Mutations in a minibinder against Archease

Target, Archease: MKNARTDIGVAVRGPAAPAPETPRRDVSPPDRPDLRTPMTTGPGHSPHGHRSVPHTGDLRVEAWAPTREECIAEAVRGMVASFADLPADASCVARECVVAAGDDGRLLVDVLEEVVYRMDAAGELPVDITVTPEPGDVRVQFTMADSSTATQTGAVPKAVALHGLRLAQDAHGWACRVTLDV

Starting binder: PEELERALRRFLRRFRFDLRRLERRFRRYERRGGRRGGEEEIRRHMRRRFLNDFRYKLRRFLERYQ

Modelled complex:
């Protein structure tokens, strides 16, 4: 179940730029059977995207894209957009890390938790992200702004919940669902 | 009224829970970071983020009960 964070090598190794590197759908709490909205787009929709559904105490982020790596990037964008607006002219720095790409669900968690870590430890928010496949890993490149320049528009994510986690491919591309503790 | 009192108790219980989560997250980040001398900066960032989030949640609470 658990991957040792040191074994993933991302934050421990201090990659060169760590920094390595819908209408309101009220989904009732878990006692409502809900076969999710489609995880991929139909005709007339963007081939990548995200959305979020806030609840008391947690937030669900859904994302879709043509590749696994783009889908992970969209999930990060969805998480940040759920709680922060950044000025278009915010000063930014480049950060980078490498995350092991074993299990797809674990990969999604590790990337999202890396963002939470950097927000907590360095006070930075990604205004942009690129995720690139590498043999056995993914490379994550962040464009980071100081979190103090953001206007808070939602509850701040504090951790990634493992229940209900999904990152999977279907006929239209990749899609994911993840719950964040806020 | 009773409704407001219950809502306030729920809000304060959540604040206490969030504070405990902050402490646990800080301990986790200390183990991960391994850097000496960076603890104060990490604490500063985490406190600032916590306070900003608390202000947001408090404003939302007050708007609901104005």
């Amino acid at each position: 179940m658990k991957n040792a964070r040191t074994d993933i090598g991302v934050a421990v190794r201090g990659p060169a730029a760590p920094a390595p590197e819908t209408p309101r759908r009220d989904v009732s709490p878990p006692d409502r059977p809900d076969l999710r909205t489609p995880m991929t787009t139909g005709p007339g929709h963007s081939p990548h995207g995200h959305r979020s559904v806030p609840h008391t105490g947690d937030l669900r982020v859904e994302a879709w894209a043509p590749t696994r790596e783009e889908c992970i990037a969209e999930a990060v964008r969805g998480m940040v957009a759920s709680f922060a607006d950044l000025p278009a002219d915010a000063s930014c720095v480049a950060r980078e890390c490498v995350v092991a790409a074993g299990d797809d669900g674990r990969l999604l968690v590790d990337v999202l938790e890396e963002v939470v870590y950097r927000m907590d430890a360095a006070g930075e928010l990604p205004v942009d992200i690129t995720v690139t496949p590498e043999p056995g890993d993914v490379r994550v490149q962040f464009t980071m702004a100081d979190s103090s320049t953001a206007t808070q528009t939602g509850a701040v994510p504090k951790a990634v919940a493992l229940h209900g986690l999904r990152l999977a491919q279907d006929a239209h591309g990749w899609a994911c669902r993840v719950t964040l503790d806020v | 009224p009773e409704e407001l009192e219950r809502a306030l108790r729920r809000f304060l219980r959540r604040f206490r829970f969030d504070l405990r989560r902050l402490e646990r997250r800080f301990r986790r980040y200390e183990r991960r970071g391994g850097r000496r001398g960076g603890e104060e900066e990490i604490r500063r960032h985490m406190r600032r983020r916590f306070l900003n989030d608390f202000r947001y949640k408090l404003r939302r609470f007050l708007e609901r009960y104005q």

All structures and binding effects described here were computed, and none was measured.

The first mutant combined Tyr29Ile and Arg32Glu, and predicted binding fell sharply. On the binder's first helix, Tyr29 had lain against target Tyr117 and Asp120, hydrogen bonding to the latter, while Arg32 had touched Tyr117 and formed a salt bridge with target Glu114. The mutant had no reliably modelled position on the target. Isoleucine cannot make that hydrogen bond and glutamate would face a like charge, so either could have been responsible. The starting design remained the running best.

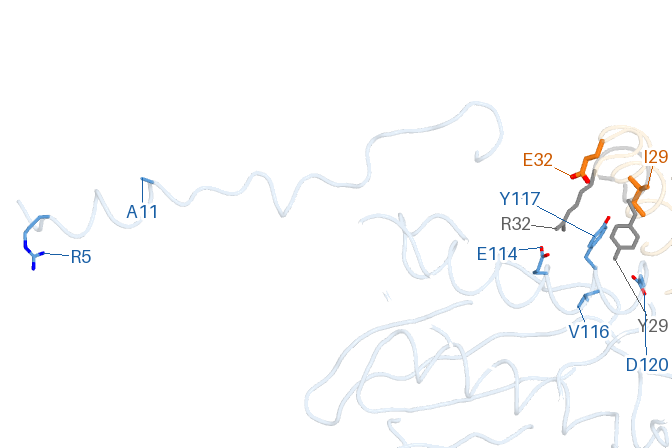
Tyr29Ile and Arg32Glu, with old side chains in gray, new ones in orange, and target residues including Glu114, Tyr117 and Asp120 in blue. Each close-up shows one of several predicted models, with close polar atoms joined by dashes; a bond that most other predictions lack is treated as absent in the text.

With Arg47Leu, on the second helix, the binder was predicted to grip the target far less well. Arg47 had made no lasting contact with the target, yet the mutant could not be placed with confidence. The contacts did not explain the loss.

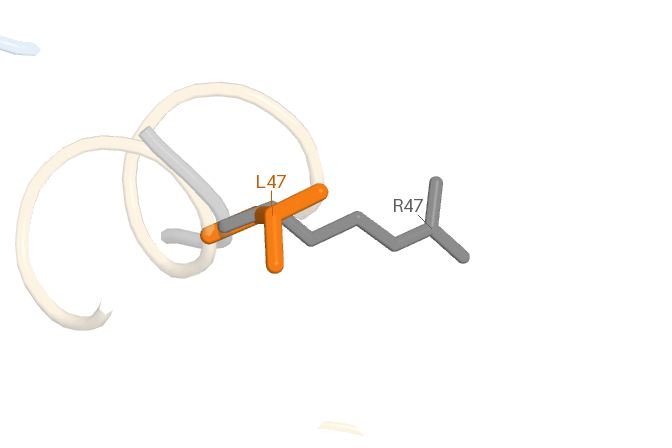
Arg47Leu overlaid on the earlier pose, with no target residue near enough to draw.

The computed affinity of a mutant carrying Arg14Leu, Asp18Met and Arg25Tyr was much lower than that of the running best, and its placement was uncertain. Binder Arg14 and Asp18 had only grazed the target, whereas Arg25, further along the first helix, had paired with target Asp120 and rested against Lys158. Losing that salt bridge was a plausible cause, though not an isolated one.

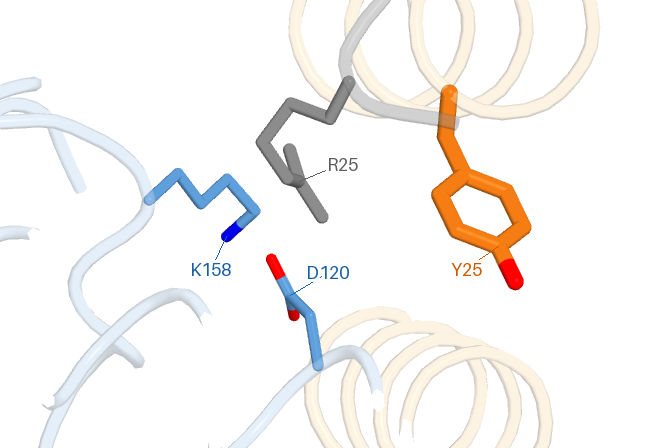
Arg25Tyr overlaid on the earlier pose, beside target Asp120 and Lys158.

Predicted binding dropped steeply with His45Asn, Arg49Leu and Tyr56Phe, all on the second helix. His45 had covered target Ala121 to Gly123, and Tyr56 had covered target Gln152 to Gly154, each hydrogen bonding to the backbone there. Arg49 had contacted target Met119 and Val156 and formed a salt bridge with Asp120. No dependable complex emerged, and with so much altered, the loss could not be assigned to one mutation.

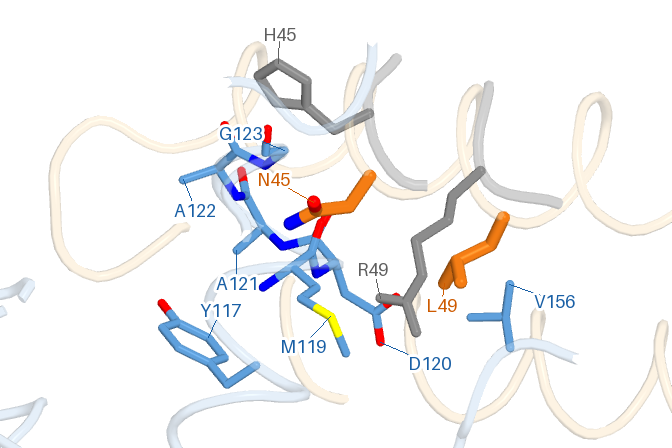
Arg49Leu and His45Asn overlaid on the earlier pose, near target Met119 to Gly123 and Val156.

Given Arg25Tyr and Arg48Glu, the binder was expected to hold the target far more weakly, and no clear binding arrangement was found. Tyrosine again removed the charge that had paired with target Asp120. Binder Arg48 had only brushed target Asp146, but glutamate could have been repelled there. The repeat cast suspicion on Arg25Tyr without proving its role.

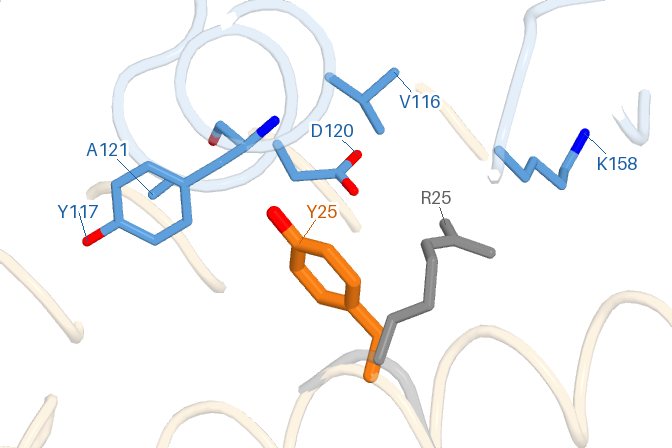
Arg25Tyr overlaid on the earlier pose, with target Tyr117, Asp120 and Lys158.

The modelled affinity of the Gly33Ala mutant was higher than that of the running best. Both glycine and alanine made only glancing contact with target Tyr117, and binder Arg21 actually lost its hydrogen bond to the backbone of target Val182. The contacts thus offered no explanation, but alanine favors a helix more than flexible glycine does and may have steadied the first helix. This mutant became the running best.

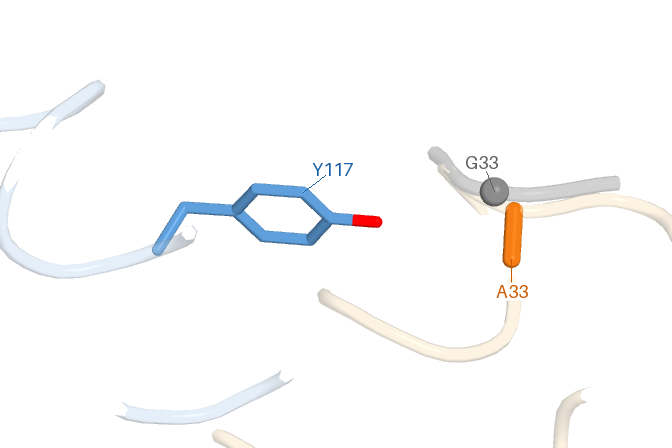
Gly33Ala beside target Tyr117.

With Arg49Glu and Tyr56Arg, predicted binding went far down, leaving no trustworthy pose. Arg49 had lain against target Met119 and paired with Asp120, which glutamate would probably repel. Tyr56 had spread its ring over target Gln152 to Ala155, a stretch that a flexible, charged arginine might cover less well. Either change could have contributed.

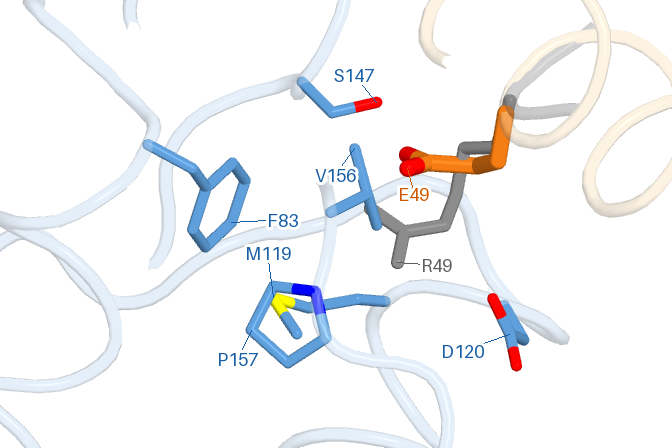
Arg49Glu overlaid on the earlier pose, near target Met119, Asp120 and Val156.

With Lys57Glu alone, the binder's computed grip was far weaker, and its position became uncertain. On the second helix, Lys57 had hydrogen bonded to the backbone of target Val182 despite lying near the positive target Lys158. Reversing the charge might have looked helpful, but glutamate cannot donate that bond. Val182 also ends the target chain, and its terminal carboxylate may have repelled the new acid.

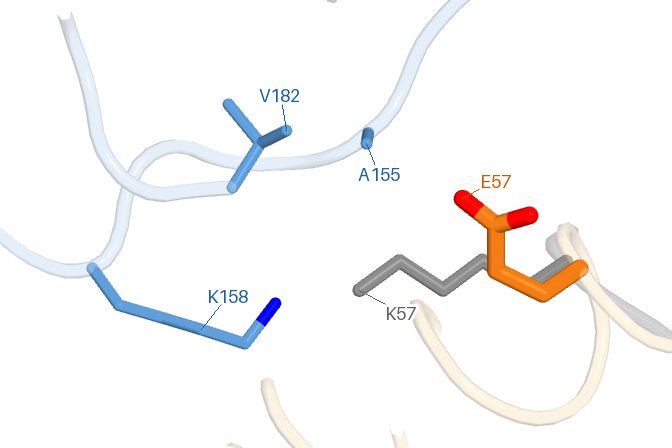
Lys57Glu with target Ala155, Lys158 and Val182.

Compared with the running best, the mutant bearing Arg14Lys and Arg49Ile had a higher predicted affinity. Where Arg14 had rested on target Thr56, Lys14 hydrogen bonded to the backbone of target Val182, although this put it near Lys158. Ile49 gave up the salt bridge to target Asp120 but stayed against Met119, a suitable partner for a nonpolar side chain. Elsewhere, binder Asp18 came against target Lys158, while binder His45 and Arg48 gained hydrogen bonds to the target's Ala122 backbone and Ser147, respectively. Neither mutation could be credited alone, and both were carried forward.

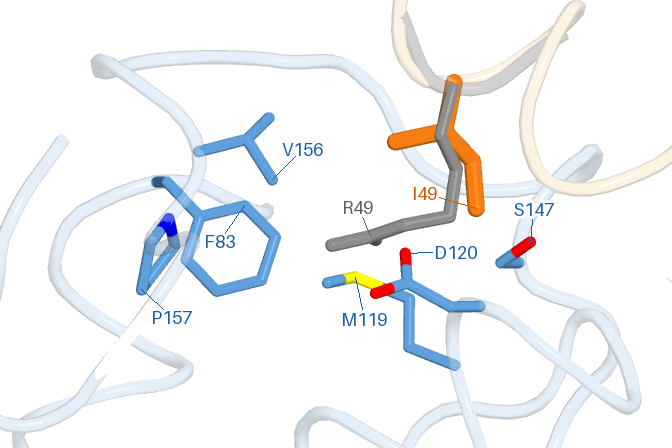
Arg49Ile among target Phe83, Met119, Asp120 and Val156.

Modelled binding went down with Arg48Gln and Lys57His. Arg48 had hydrogen bonded to target Ser147 and touched Ser148, whereas glutamine found no consistent partner. His57 lay against target Ala155 but lacked the lysine's bond to Val182. Binder Asp18, Arg21 and Tyr56 also lost contacts with target Lys158, Asp181 and Ala155, respectively. The shorter replacements may have lacked the reach or charge of the originals, and they were not kept.

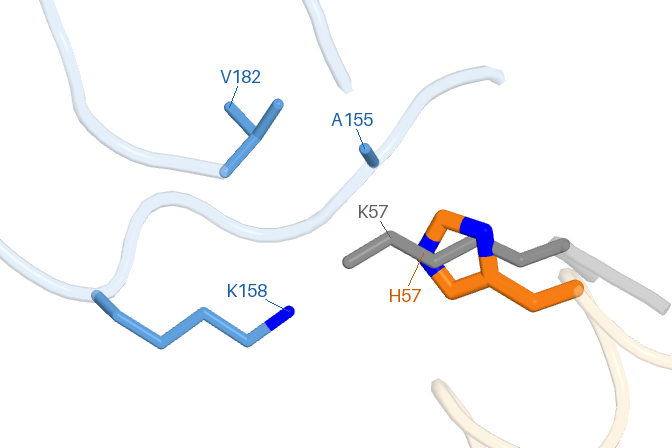
Lys57His with target Ala155, Lys158 and Val182.

With Arg13Glu, Arg21Ser and Glu23Gln in its first helix, the binder was predicted to grip the target better. Positions 13 and 23 had no regular target contact before or after. Ser21 gave up the arginine's salt bridge to target Asp181 and only skimmed Lys158, but binder Asp18 gained a salt bridge with that lysine. Removing positive charge nearby may have favored this pairing, although the individual effects were not separated. All three mutations entered the running best.

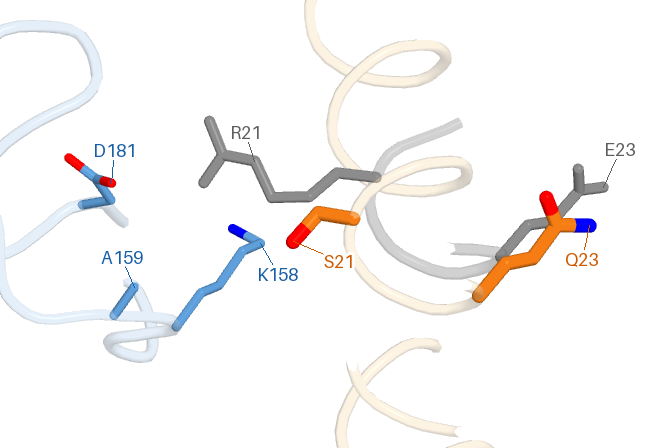
Arg21Ser and Glu23Gln with target Lys158, Ala159 and Asp181.

The expected affinity of the Asn52Gln mutant was about equal to that of the running best. On the second helix, asparagine had scarcely reached target Gln152, and the longer glutamine hydrogen bonded to it. Such a bond may merely have replaced bonds to water. The mutation was not retained.

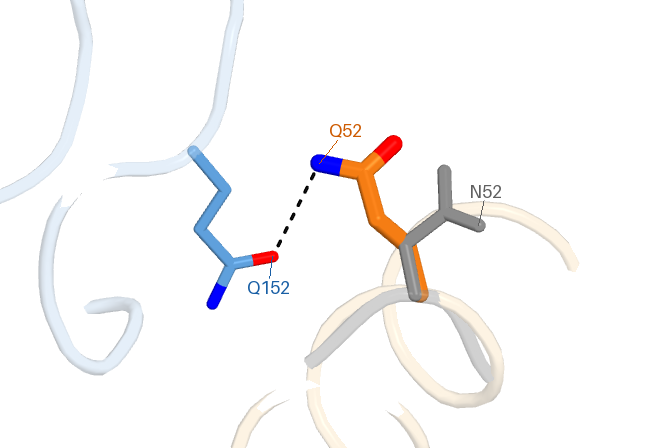
Asn52Gln beside target Gln152.

Predicted binding stayed roughly level with His45Asn, Asn52Gln and Arg64Glu. Asn45 exchanged the histidine's packing and its bond to target Ala122 for a hydrogen bond to the backbone of target Ala121. Gln52 again bonded to target Gln152, and binder position 64 remained without a steady partner. Asparagine therefore seemed tolerable at position 45, at least in this company. The running best was unchanged.

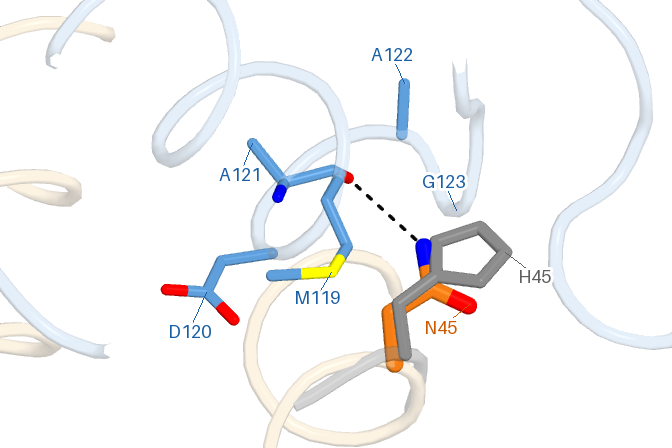
His45Asn beside target Met119 to Gly123.

Carrying Lys14Leu, Ile49Glu and Tyr56Ile, the binder held the target far less well in the prediction, with no convincing bound position. Leucine could not reproduce the bond from Lys14 to target Val182. Glutamate put a charge where Ile49 had met target Met119, and isoleucine removed the ring that had covered target Gln152 to Ala155. Any of these might have hurt.

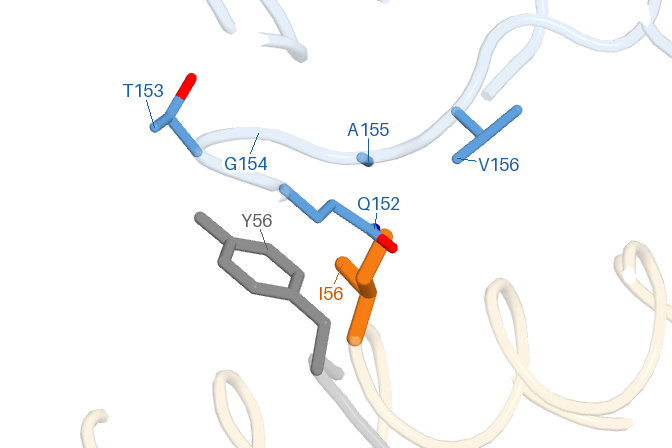
Tyr56Ile overlaid on the earlier pose, along target Gln152 to Val156.

The Tyr56Trp mutant's computed affinity was much the same as that of the running best. Tryptophan covered the same target residues, Gln152 to Ala155, without the tyrosine's hydrogen bond to the Thr153 backbone. This suggested that the bond was dispensable, or that the larger ring made up for it. Tyrosine was kept.

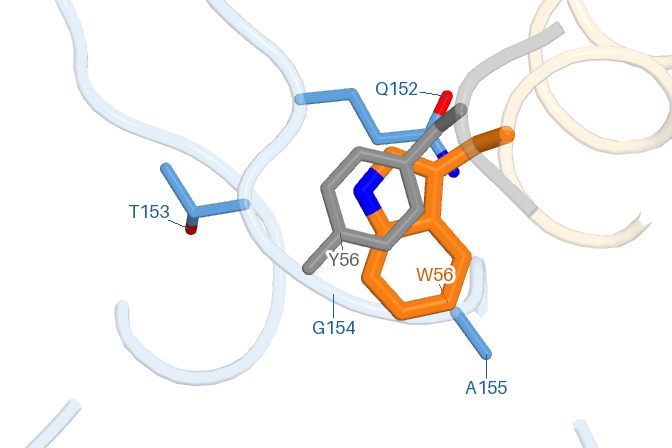
Tyr56Trp along target Gln152 to Ala155.

With Leu4Phe, predicted binding hardly moved. Near the start of the first helix, neither side chain engaged the target consistently, which probably explained the indifference. The running best kept its leucine.

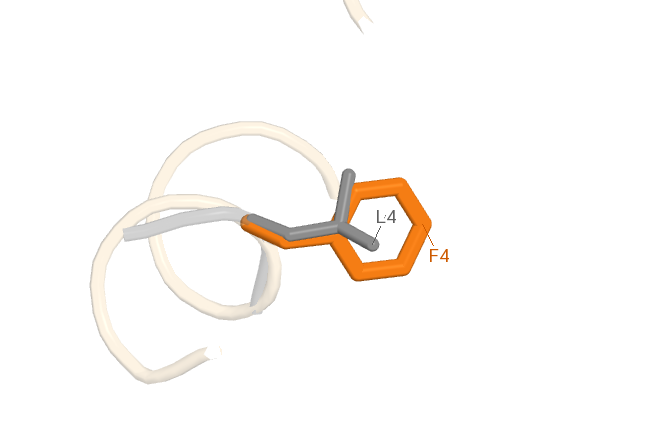
Leu4Phe, with the old binder overlaid on the new pose and no target residue near enough to draw.

With Arg25Thr, Tyr29His and Ile42Glu, the binder's modelled grip was far worse, and its placement was unreliable. Arg25 and Tyr29 had both bonded to target Asp120, and their shorter replacements may have been unable to do so. On the second helix, Ile42 had rested on target Ala121, whose methyl group offers little to a charged glutamate. The effects could not be disentangled, and none of these mutations was kept.

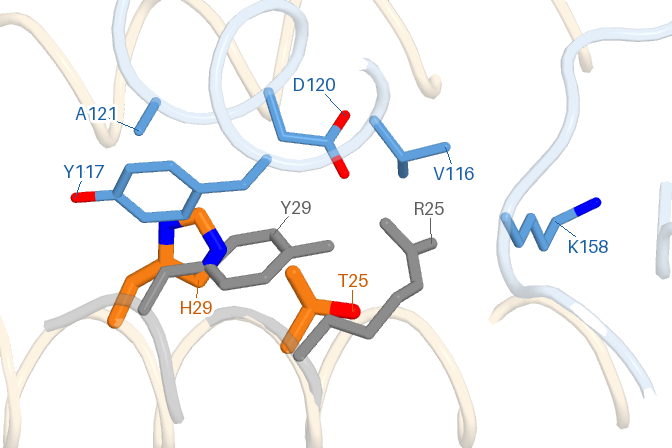
Tyr29His and Arg25Thr overlaid on the earlier pose, near target Tyr117, Asp120 and Lys158.

The best design overall carried Arg13Glu, Arg14Lys, Arg21Ser, Glu23Gln, Gly33Ala and Arg49Ile. It was predicted to bind far better than the starting binder, through a confidently modelled interface.

Final binder: PEELERALRRFLEKFRFDLRSLQRRFRRYERRAGRRGGEEEIRRHMRRIFLNDFRYKLRRFLERYQ

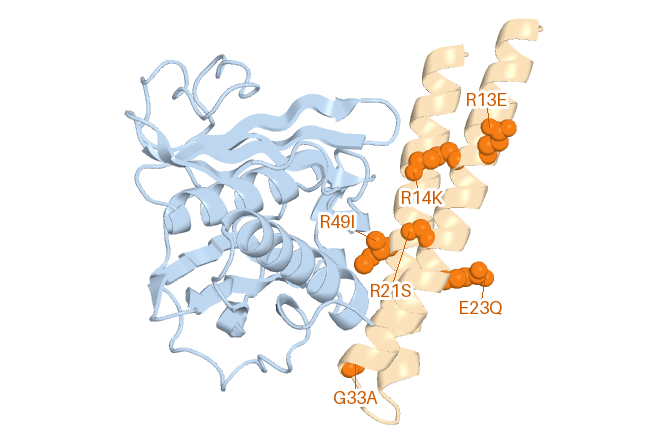
The whole final complex, with the target in pale blue, the binder in pale orange and side chains that differ from the start as orange spheres.

Against the target's helical patch from Glu114 to Ala122, the predictions favored keeping binder Arg25, Tyr29 and Arg32, which offered positive charges and hydrogen bond donors to target Asp120 and Glu114 and packing to Tyr117. The best design added nonpolar side chains at positions 42, 46 and 49 and a hydrogen bonding one at 45, with Arg48 reaching target Ser147. These preferences rested on contacts and combined mutations, whereas the advantage of alanine over glycine at position 33 was seen alone.

Along the target's Gln152 to Lys158 stretch and chain end, the predictions favored tyrosine or tryptophan at binder position 56, lysines at 14 and 57 bonding to target Val182, and binder Asp18 paired with target Lys158. Binder Asp53 also bonded here but was never varied. The predictions argued most directly against glutamate at 57 and leucine at 47 and, from combined mutations only, against acids at 42, 48 or 49, nonaromatic residues at 56, and replacing Arg25, Tyr29 or Arg32.